A nanobody against ribosomal protein eL18

The starting design is a 125-residue nanobody that lays its CDR3 loop along a strand of its target, the large ribosomal subunit protein eL18 of Nanoarchaeum equitans, while CDR1 and CDR2 meet a neighbouring helix and loop. All structures and outcomes here are computed, and none has been checked by experiment.

Target sequence: MVKPTGPTDVNVRKLIRQLEKTKRPIFKYIAELLSKPKRRKKHFVVNLWKIEKHSNDGDTIIVPGKVLGSGELTKDVKVVALSFSQTALEKLKDKAIYLENFVEQAKDKKLPNTKILI

Starting nanobody: QVQLVETGGGLVQPGGSLRLSCTASGFDFDDYLMNWVRQAPGKGLEWLSGIMGSGDTTYYADSVKGRFTISRDNAKNTLYLQMNSLQPDDTAVYFCAKVLIFDVDDPRRAGFDIWGQGTQVTVSS

In silico complex, binder last:
Amino acid sequence: MVKPTGPTDVNVRKLIRQLEKTKRPIFKYIAELLSKPKRRKKHFVVNLWKIEKHSNDGDTIIVPGKVLGSGELTKDVKVVALSFSQTALEKLKDKAIYLENFVEQAKDKKLPNTKILI
Amino acid sequence: QVQLVETGGGLVQPGGSLRLSCTASGFDFDDYLMNWVRQAPGKGLEWLSGIMGSGDTTYYADSVKGRFTISRDNAKNTLYLQMNSLQPDDTAVYFCAKVLIFDVDDPRRAGFDIWGQGTQVTVSS
Repeated sequence: MVKPTGPTDVNVRKLIRQLEKTKRPIFKYIAELLSKPKRRKKHFVVNLWKIEKHSNDGDTIIVPGKVLGSGELTKDVKVVALSFSQTALEKLKDKAIYLENFVEQAKDKKLPNTKILI
Repeated sequence: QVQLVETGGGLVQPGGSLRLSCTASGFDFDDYLMNWVRQAPGKGLEWLSGIMGSGDTTYYADSVKGRFTISRDNAKNTLYLQMNSLQPDDTAVYFCAKVLIFDVDDPRRAGFDIWGQGTQVTVSS
């Protein structure tokens, strides 16, 4: 199958520019991860069980990639990611936040209890 | 298999310098924040320094700022620590570590999943 094309490439490019414009080192780091070749997707893919294992109530967990729905997330956490599988969305409901929306709201704020998980 | 191997330790006199290396394999090295940590005899682990995946952003503990320099060569999957002006209380086993999770506002509060075996640095007259 030929390399997929679609709106994700354009939206990812806009997000990368948005992250770099914040001039915050942590958002620049995420921008670099998002710039990596797509064939390395397994390194940006996190299931719910890993989030459950490494988070605490009140955390915001940023995954610079895709969140999959394997496992359960019983802790009171918010999950920020580039994309989510359908199963992950069904389990997370309002806890799922797209990274582009998160960056817009958070660019000038301190981010207590906010962690990057990869 | 994921592996980190530290080298470059040894015996030096006070005021001397050493350069530590850490070679990584089994993962995409340039994706990860990497840290140097040490353990002095009879003491707990002390975080020393960290570096973002690209190498553009570095962090240092106050105890080593100005004396130690962290760097990385992503083409060689190698992390470095240049240690200058070494003193006897720098004597420790030095480890590199792969970061699994870290706090956005304080990358020093990181969780690690893989450590090397360490390399001994001894600073003695």

Numbering runs sequentially along each chain and follows no antibody scheme. In CDR3, Leu100, Phe102 and Val104 form backbone hydrogen bonds with target Ile118, Ile116 and Thr114, and their side chains join Ile101 in covering a largely hydrophobic surface. In CDR1, Asp30 and Asp31 form salt bridges with target Lys36. In CDR2, Met52 rests on target Tyr29 and Ser54 hydrogen bonds to target Glu32. Each candidate edits the baseline, the best nanobody so far, and is compared with it.

The first candidate changes Asp105 to Ile and Gly111 to Glu, both in CDR3, and predicted binding stays about the same. Position 105 gives up a salt bridge with target Arg24 and a hydrogen bond to the backbone of target Leu111, and instead lies against target Lys110 and Pro112. The new glutamate only grazes target His54. Nonpolar contact may roughly repay the lost polar bonds. Neither edit is kept.

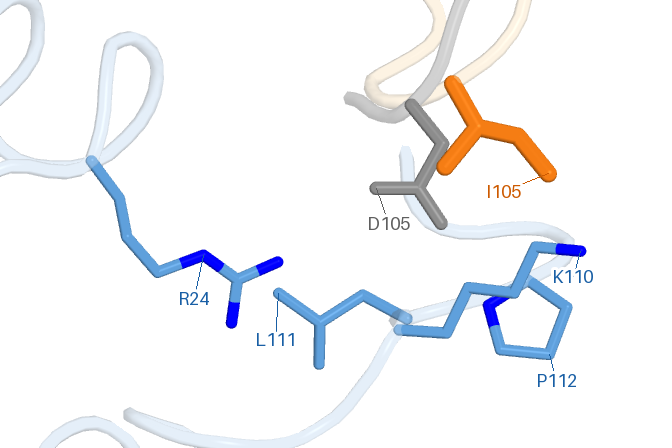
Asp105 to Ile, with the old side chain in gray, the new one in orange, and target Arg24, Lys110, Leu111 and Pro112 in blue. Here and below, any dashes link polar atoms that lie close in one sampled model; the text counts only contacts that most of the models share.

For Met52 to Leu, Arg108 to Ser and Gly111 to Glu, computed binding is essentially unaltered. Leucine sits on target Tyr29 as methionine does, position 108 has no lasting contact in either form, and Glu111 again brushes target His54. The baseline stands.

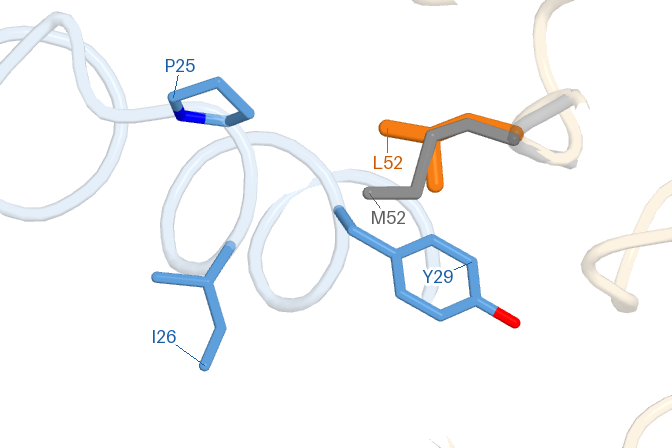
Met52 to Leu, with target Pro25, Ile26 and Tyr29.

Asp105 to Ile alone brings no real predicted gain or loss, and is set aside. Isoleucine exchanges the aspartate's polar bonds for packing against target Lys110 and Leu111. The salt bridge to target Arg24 therefore seems replaceable, as exposed ion pairs often are when water competes for both partners.

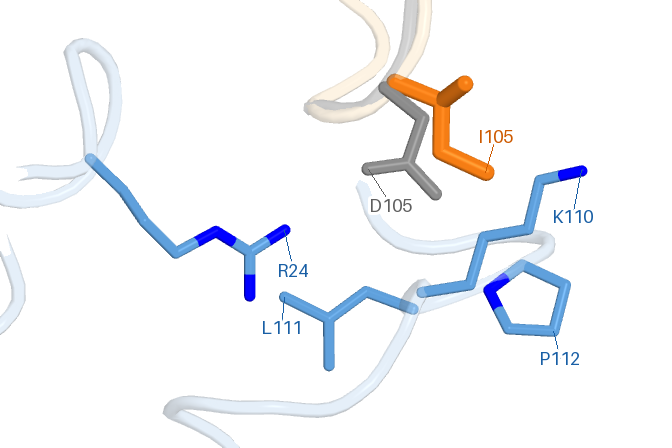
Asp105 to Ile, with target Arg24, Lys110, Leu111 and Pro112.

Changing Asp28 to Glu and Asp30 to Trp in CDR1 is predicted to reduce affinity greatly, and both edits are dropped. In the baseline, Asp28 hydrogen bonds to target His43 and Asp30 pairs with target Lys36. The candidate cannot be placed reliably on the target, so its contacts are unknown. A bulky indole may be a poor substitute for an acid beside this basic loop, but the edits cannot be judged separately.

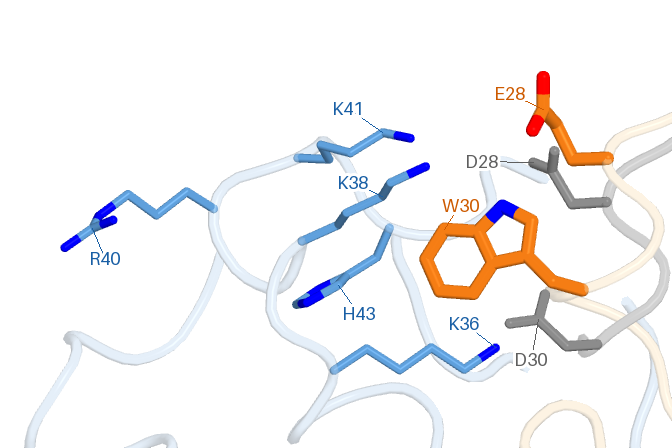
Asp30 to Trp and Asp28 to Glu, with target Lys36, Arg40, Lys41 and His43.

For Leu33 to Met with Val99 to Ala, the prediction in a word is better. Binder position 33 only skims target Tyr29 before and after, and position 99 holds no steady contact, so the contacts do not explain the gain. Both edits enter the baseline.

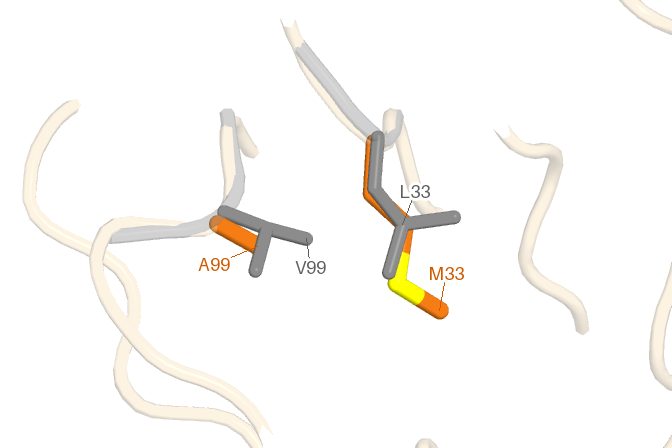
Leu33 to Met and Val99 to Ala, with no target residue near enough to draw.

Met52 to Phe reads as a gain in predicted affinity. Where methionine reaches only target Tyr29, the ring also covers Pro25 and Ile26 of the same helix, and its broad face plausibly suits this nonpolar patch. Elsewhere, binder Asp30 and Asp31 gain salt bridges with target Arg40, while Asp31 leaves target Leu33. Phe52 is carried forward.

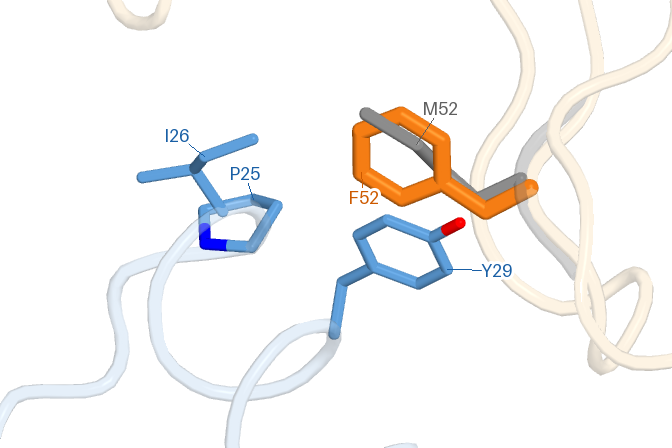
Met52 to Phe, with target Pro25, Ile26 and Tyr29.

With Ser54 to Gly, Asp105 to Ile and Gly111 to Glu, binding is expected to persist about unchanged. Ser54 is only marginally in touch with target Glu32 in this baseline, so glycine gives up little. Ile105 trades polar bonds for packing along target Lys110, Leu111 and Pro112, and Glu111 now hydrogen bonds to target His54. The exchanges appear to balance, and none is retained.

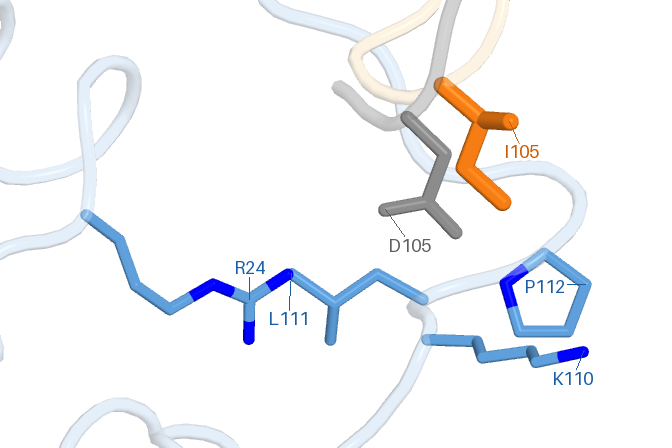
Asp105 to Ile, with target Arg24, Lys110, Leu111 and Pro112.

Asp31 to Met, Ile101 to Leu and Asp105 to Phe together give much weaker computed binding and are discarded. No dependable arrangement of the complex emerges. The edits remove the charges that pair with target Lys36, Arg40 and Arg24, and reshape a side chain lying on target His54, Lys115 and Leu117. Since position 105 has already tolerated losing its charge, Asp31 is the likelier of the two acids to be missed.

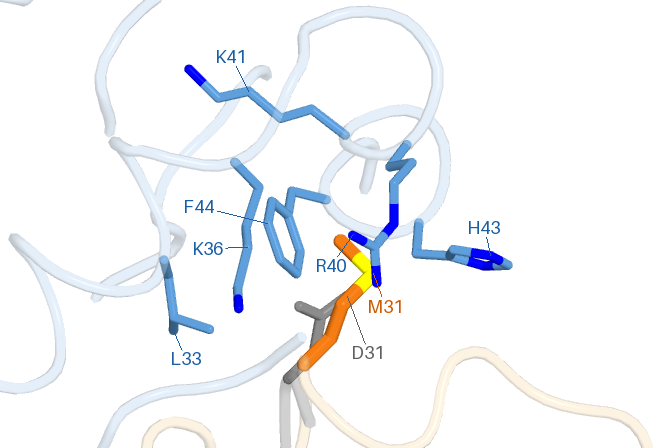
Asp31 to Met, with target Leu33, Lys36, Arg40 and Phe44.

Phe102 to Met is one to drop, as it is predicted to bind worse. Methionine preserves the backbone bond to target Ile116 and the packing on that residue and target Tyr29, but no longer reaches target Ile26. CDR1 also trades its salt bridges with target Arg40 for pairing with target Arg39. A slim, flexible chain probably fills the space between helix and strand less well than a ring.

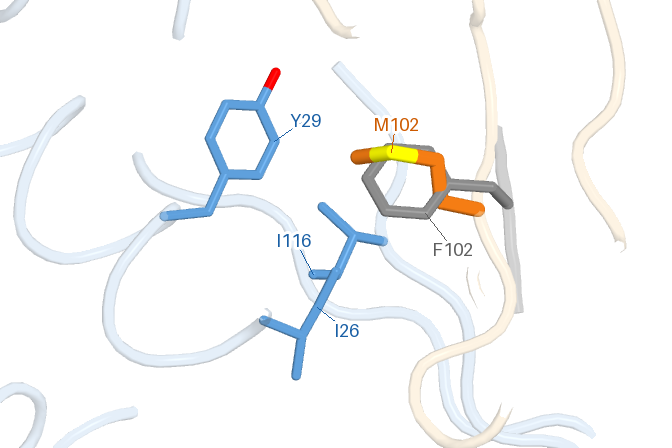
Phe102 to Met, with target Ile26, Tyr29 and Ile116.

Combining Tyr59 to Val, Leu100 to Trp and Ile101 to Tyr sharply reduces modelled affinity, and the baseline stays. Trp100 keeps its backbone bond but leaves target Leu117 and meets target Lys50, while Tyr101 keeps the isoleucine's partners. Target Pro25 loses a faint contact with binder position 59 and its packing with binder Phe52. Adjacent large aromatics may fit poorly along the strand, though no edit is isolated.

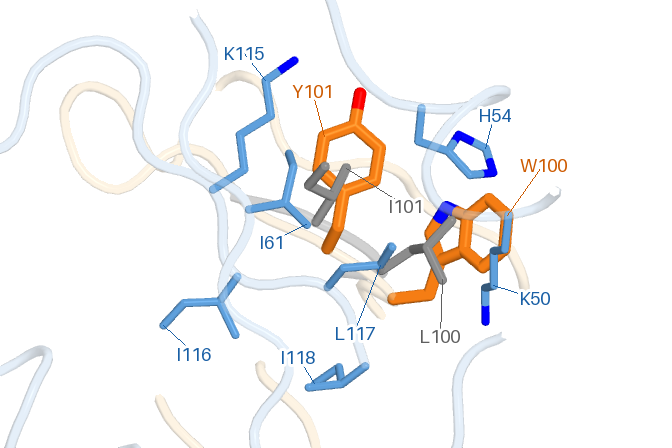
Leu100 to Trp and Ile101 to Tyr, with target Lys50, His54, Lys115 and Leu117.

For Asp30 to Ala, Asp31 to Gly and Met33 to Trp, the prediction in brief is far worse. The salt bridges to target Lys36 and Arg40 vanish, and tryptophan makes no more of target Tyr29 than methionine does. Binder Phe52 and Leu100 also lose some packing. Stripping the acids from a basic surface is a plausible cause, although the bulk of Trp33 may contribute. The edits are discarded.

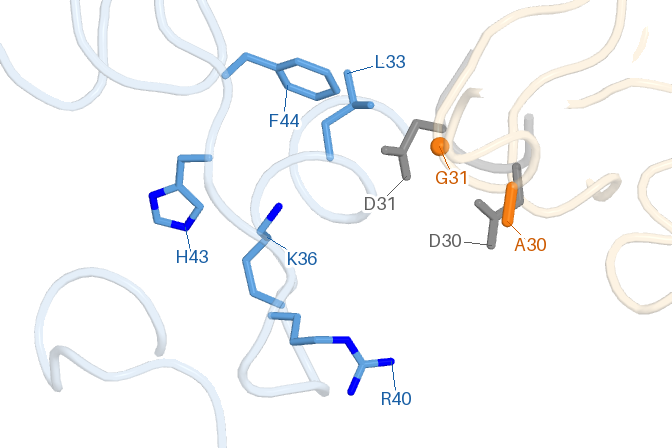
Asp31 to Gly and Asp30 to Ala, with target Leu33, Lys36, Arg40 and Phe44.

Leu100 to Val, Ile101 to Leu and Val104 to Gly probably make no real difference to predicted affinity, and are not adopted. Val100 meets target Lys50 in place of His54 and Leu117, and Leu101 keeps the same partners. Gly104 gives up all the valine's packing, including that on target Ile26, Leu111 and Ile116. The backbone bonds to target Ile118 and Thr114 survive, however, suggesting that strand pairing matters more here than these particular side chains.

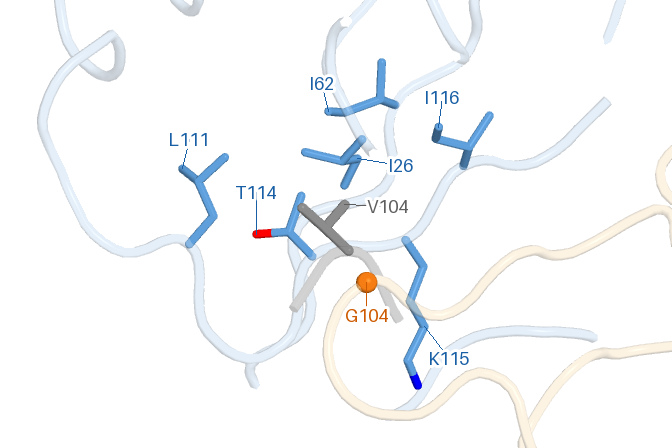
Val104 to Gly, with target Ile26, Leu111, Thr114 and Ile116.

With Asp103 to Trp and Val104 to Ser, binding is expected to deteriorate severely. The nanobody shifts on the target. Position 103 leaves target Lys115 for Pro25 and Ile26 and takes over the backbone bond to target Thr114, while Ser104 moves to target Pro112 and Asn113. Because glycine is tolerated at 104 in the preceding candidate, the altered pairing seems a better explanation than the mere loss of valine. The baseline stands.

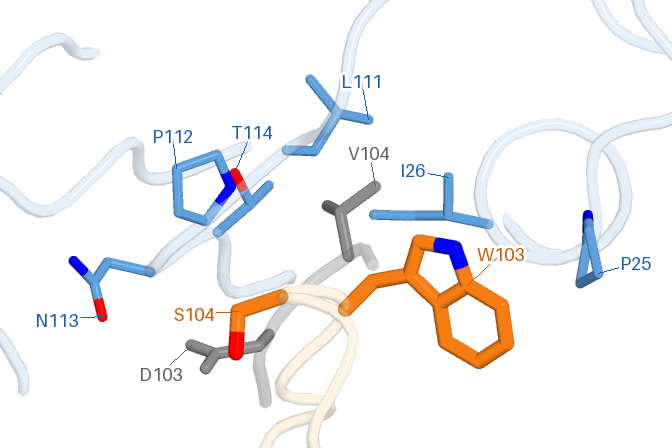
Val104 to Ser and Asp103 to Trp, with the old binder laid onto the new pose beside target Pro25, Ile26, Pro112, Asn113 and Thr114.

For Phe52 to Leu, Asp105 to Ile and Gly111 to Glu, computed binding is tighter. Leu52 keeps only target Tyr29 of the ring's partners, Ile105 rests on target Leu111 without the aspartate's polar bonds, and Glu111 hydrogen bonds to target His54. Binder Asp31 also regains target Leu33. Each new residue has appeared before in a candidate with no predicted gain, so the benefit seems to depend on the combination, and the contacts do not fully account for it. All three join the baseline.

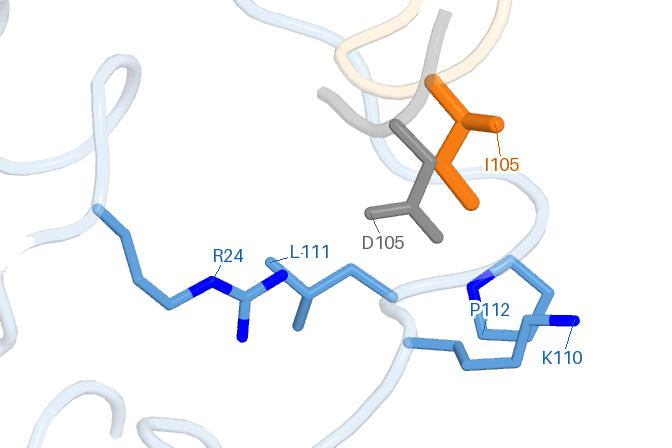
Asp105 to Ile, with target Arg24, Lys110, Leu111 and Pro112.

Ser54 to Gly alone yields neither gain nor loss in predicted binding. In this baseline the serine hydrogen bonds to target Glu32, which glycine scarcely contacts. That bond appears to be worth little, or to be offset by new CDR1 packing on target Lys36 and His43. Serine stays.

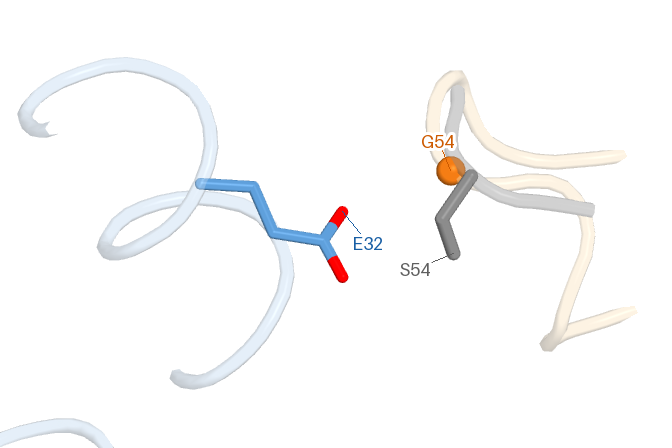
Ser54 to Gly, with target Glu32.

Asp31 to Phe, Leu52 to Val and Ser54 to Lys jointly lower modelled affinity by a wide margin and are dropped. Phe31 keeps the backbone hydrogen bond to target Tyr29 and lies against target Lys36, Arg40 and Phe44, but cannot form a salt bridge. Val52 still meets target Tyr29 and Lys54 contacts target Glu32, while binder Phe102 loses target Ile26. One reading is that packing cannot replace the charge at position 31.

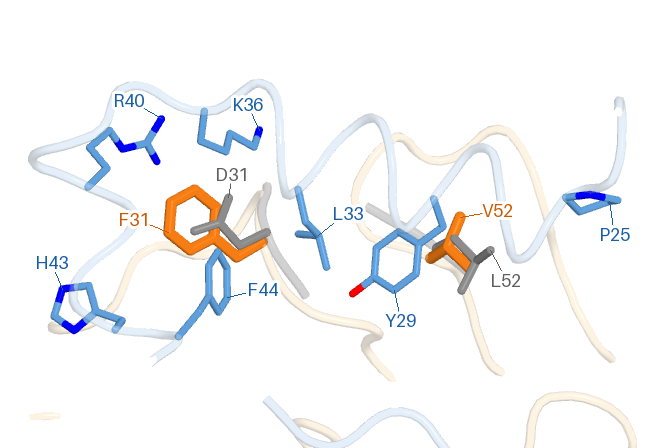
Asp31 to Phe and Leu52 to Val, with target Tyr29, Lys36, Arg40 and Phe44.

For Asp31 to Ile, Thr57 to Ser and Leu100 to Gly, the predicted verdict is much worse. Ile31 touches target Leu33, His43 and Phe44 but forfeits the salt bridge with target Lys36, and Ser57 largely withdraws from target Pro25. Gly100 loses both the packing on target His54 and Leu117 and the backbone bond to target Ile118. With all three loops affected, the cause may be shared. None of the edits is kept.

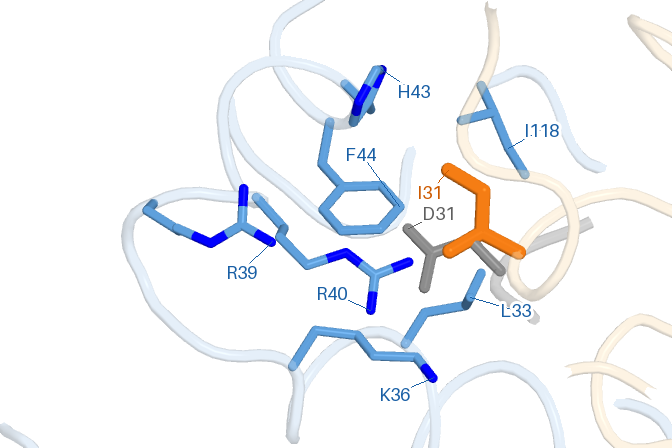
Asp31 to Ile, with target Leu33, Lys36, His43 and Phe44.

Tyr32 to Ile, Phe102 to Tyr and Val104 to Arg read as a large loss in predicted affinity, and are dropped. The complex is too uncertain for new contacts to be assigned. In the baseline, Tyr32 covers target Ile118, while Phe102 and Val104 share target Ile26 and Ile116. Bringing a hydroxyl and a long charged chain onto that hydrophobic surface is plausibly costly.

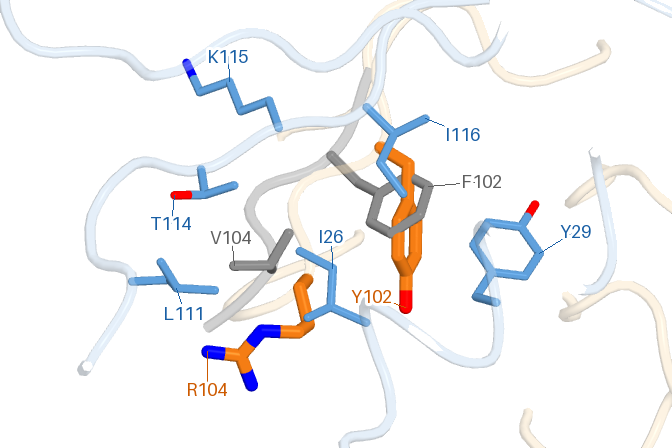
Phe102 to Tyr and Val104 to Arg, with target Ile26, Tyr29, Leu111 and Ile116.

The best design overall differs from the start by Leu33 to Met, Met52 to Leu, Val99 to Ala, Asp105 to Ile and Gly111 to Glu. It is predicted to bind far better than the starting nanobody, and its interface is modelled with confidence.

Final nanobody: QVQLVETGGGLVQPGGSLRLSCTASGFDFDDYMMNWVRQAPGKGLEWLSGILGSGDTTYYADSVKGRFTISRDNAKNTLYLQMNSLQPDDTAVYFCAKALIFDVIDPRRAEFDIWGQGTQVTVSS

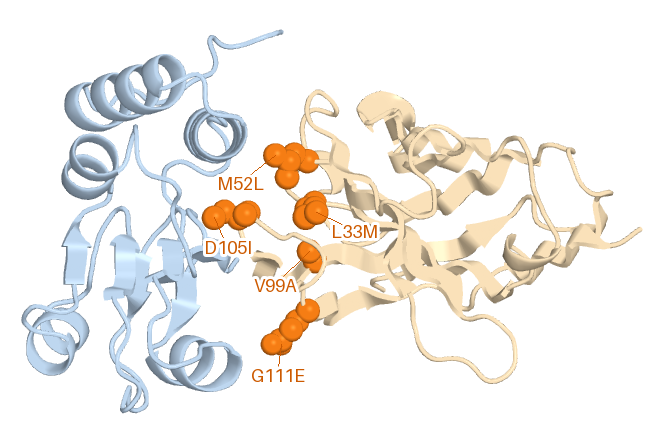
The whole final complex, with the target in pale blue, the binder in pale orange and the side chains that differ from the start as orange spheres.

The predictions favor a binder whose CDR3 pairs through its backbone, at positions 100, 102 and 104, with the target strand from Thr114 to Ile118. Phenylalanine is preferred to methionine at 102, and modest aliphatic side chains suit 100 and 101. Valine fits at 104, though glycine is tolerated in one combination that preserves the pairing. In CDR1 the predictions favor aspartates at 30 and 31, facing target Lys36 and its basic neighbours: every candidate that replaces either fares far worse, although always alongside other edits.

Around this core, they favor leucine or phenylalanine at binder position 52 against target Tyr29, depending on context. Met33 and Ala99 help as a pair, as do Leu52, Ile105 and Glu111 as a set, while the hydroxyl of Ser54 seems optional. On the evidence of combined edits, the things to avoid are neutralizing the CDR1 acids, placing large aromatics at 100, 101 or 103, reducing 100 to glycine, and putting polar or charged groups at 102 and 104, where the binder covers the target's hydrophobic surface.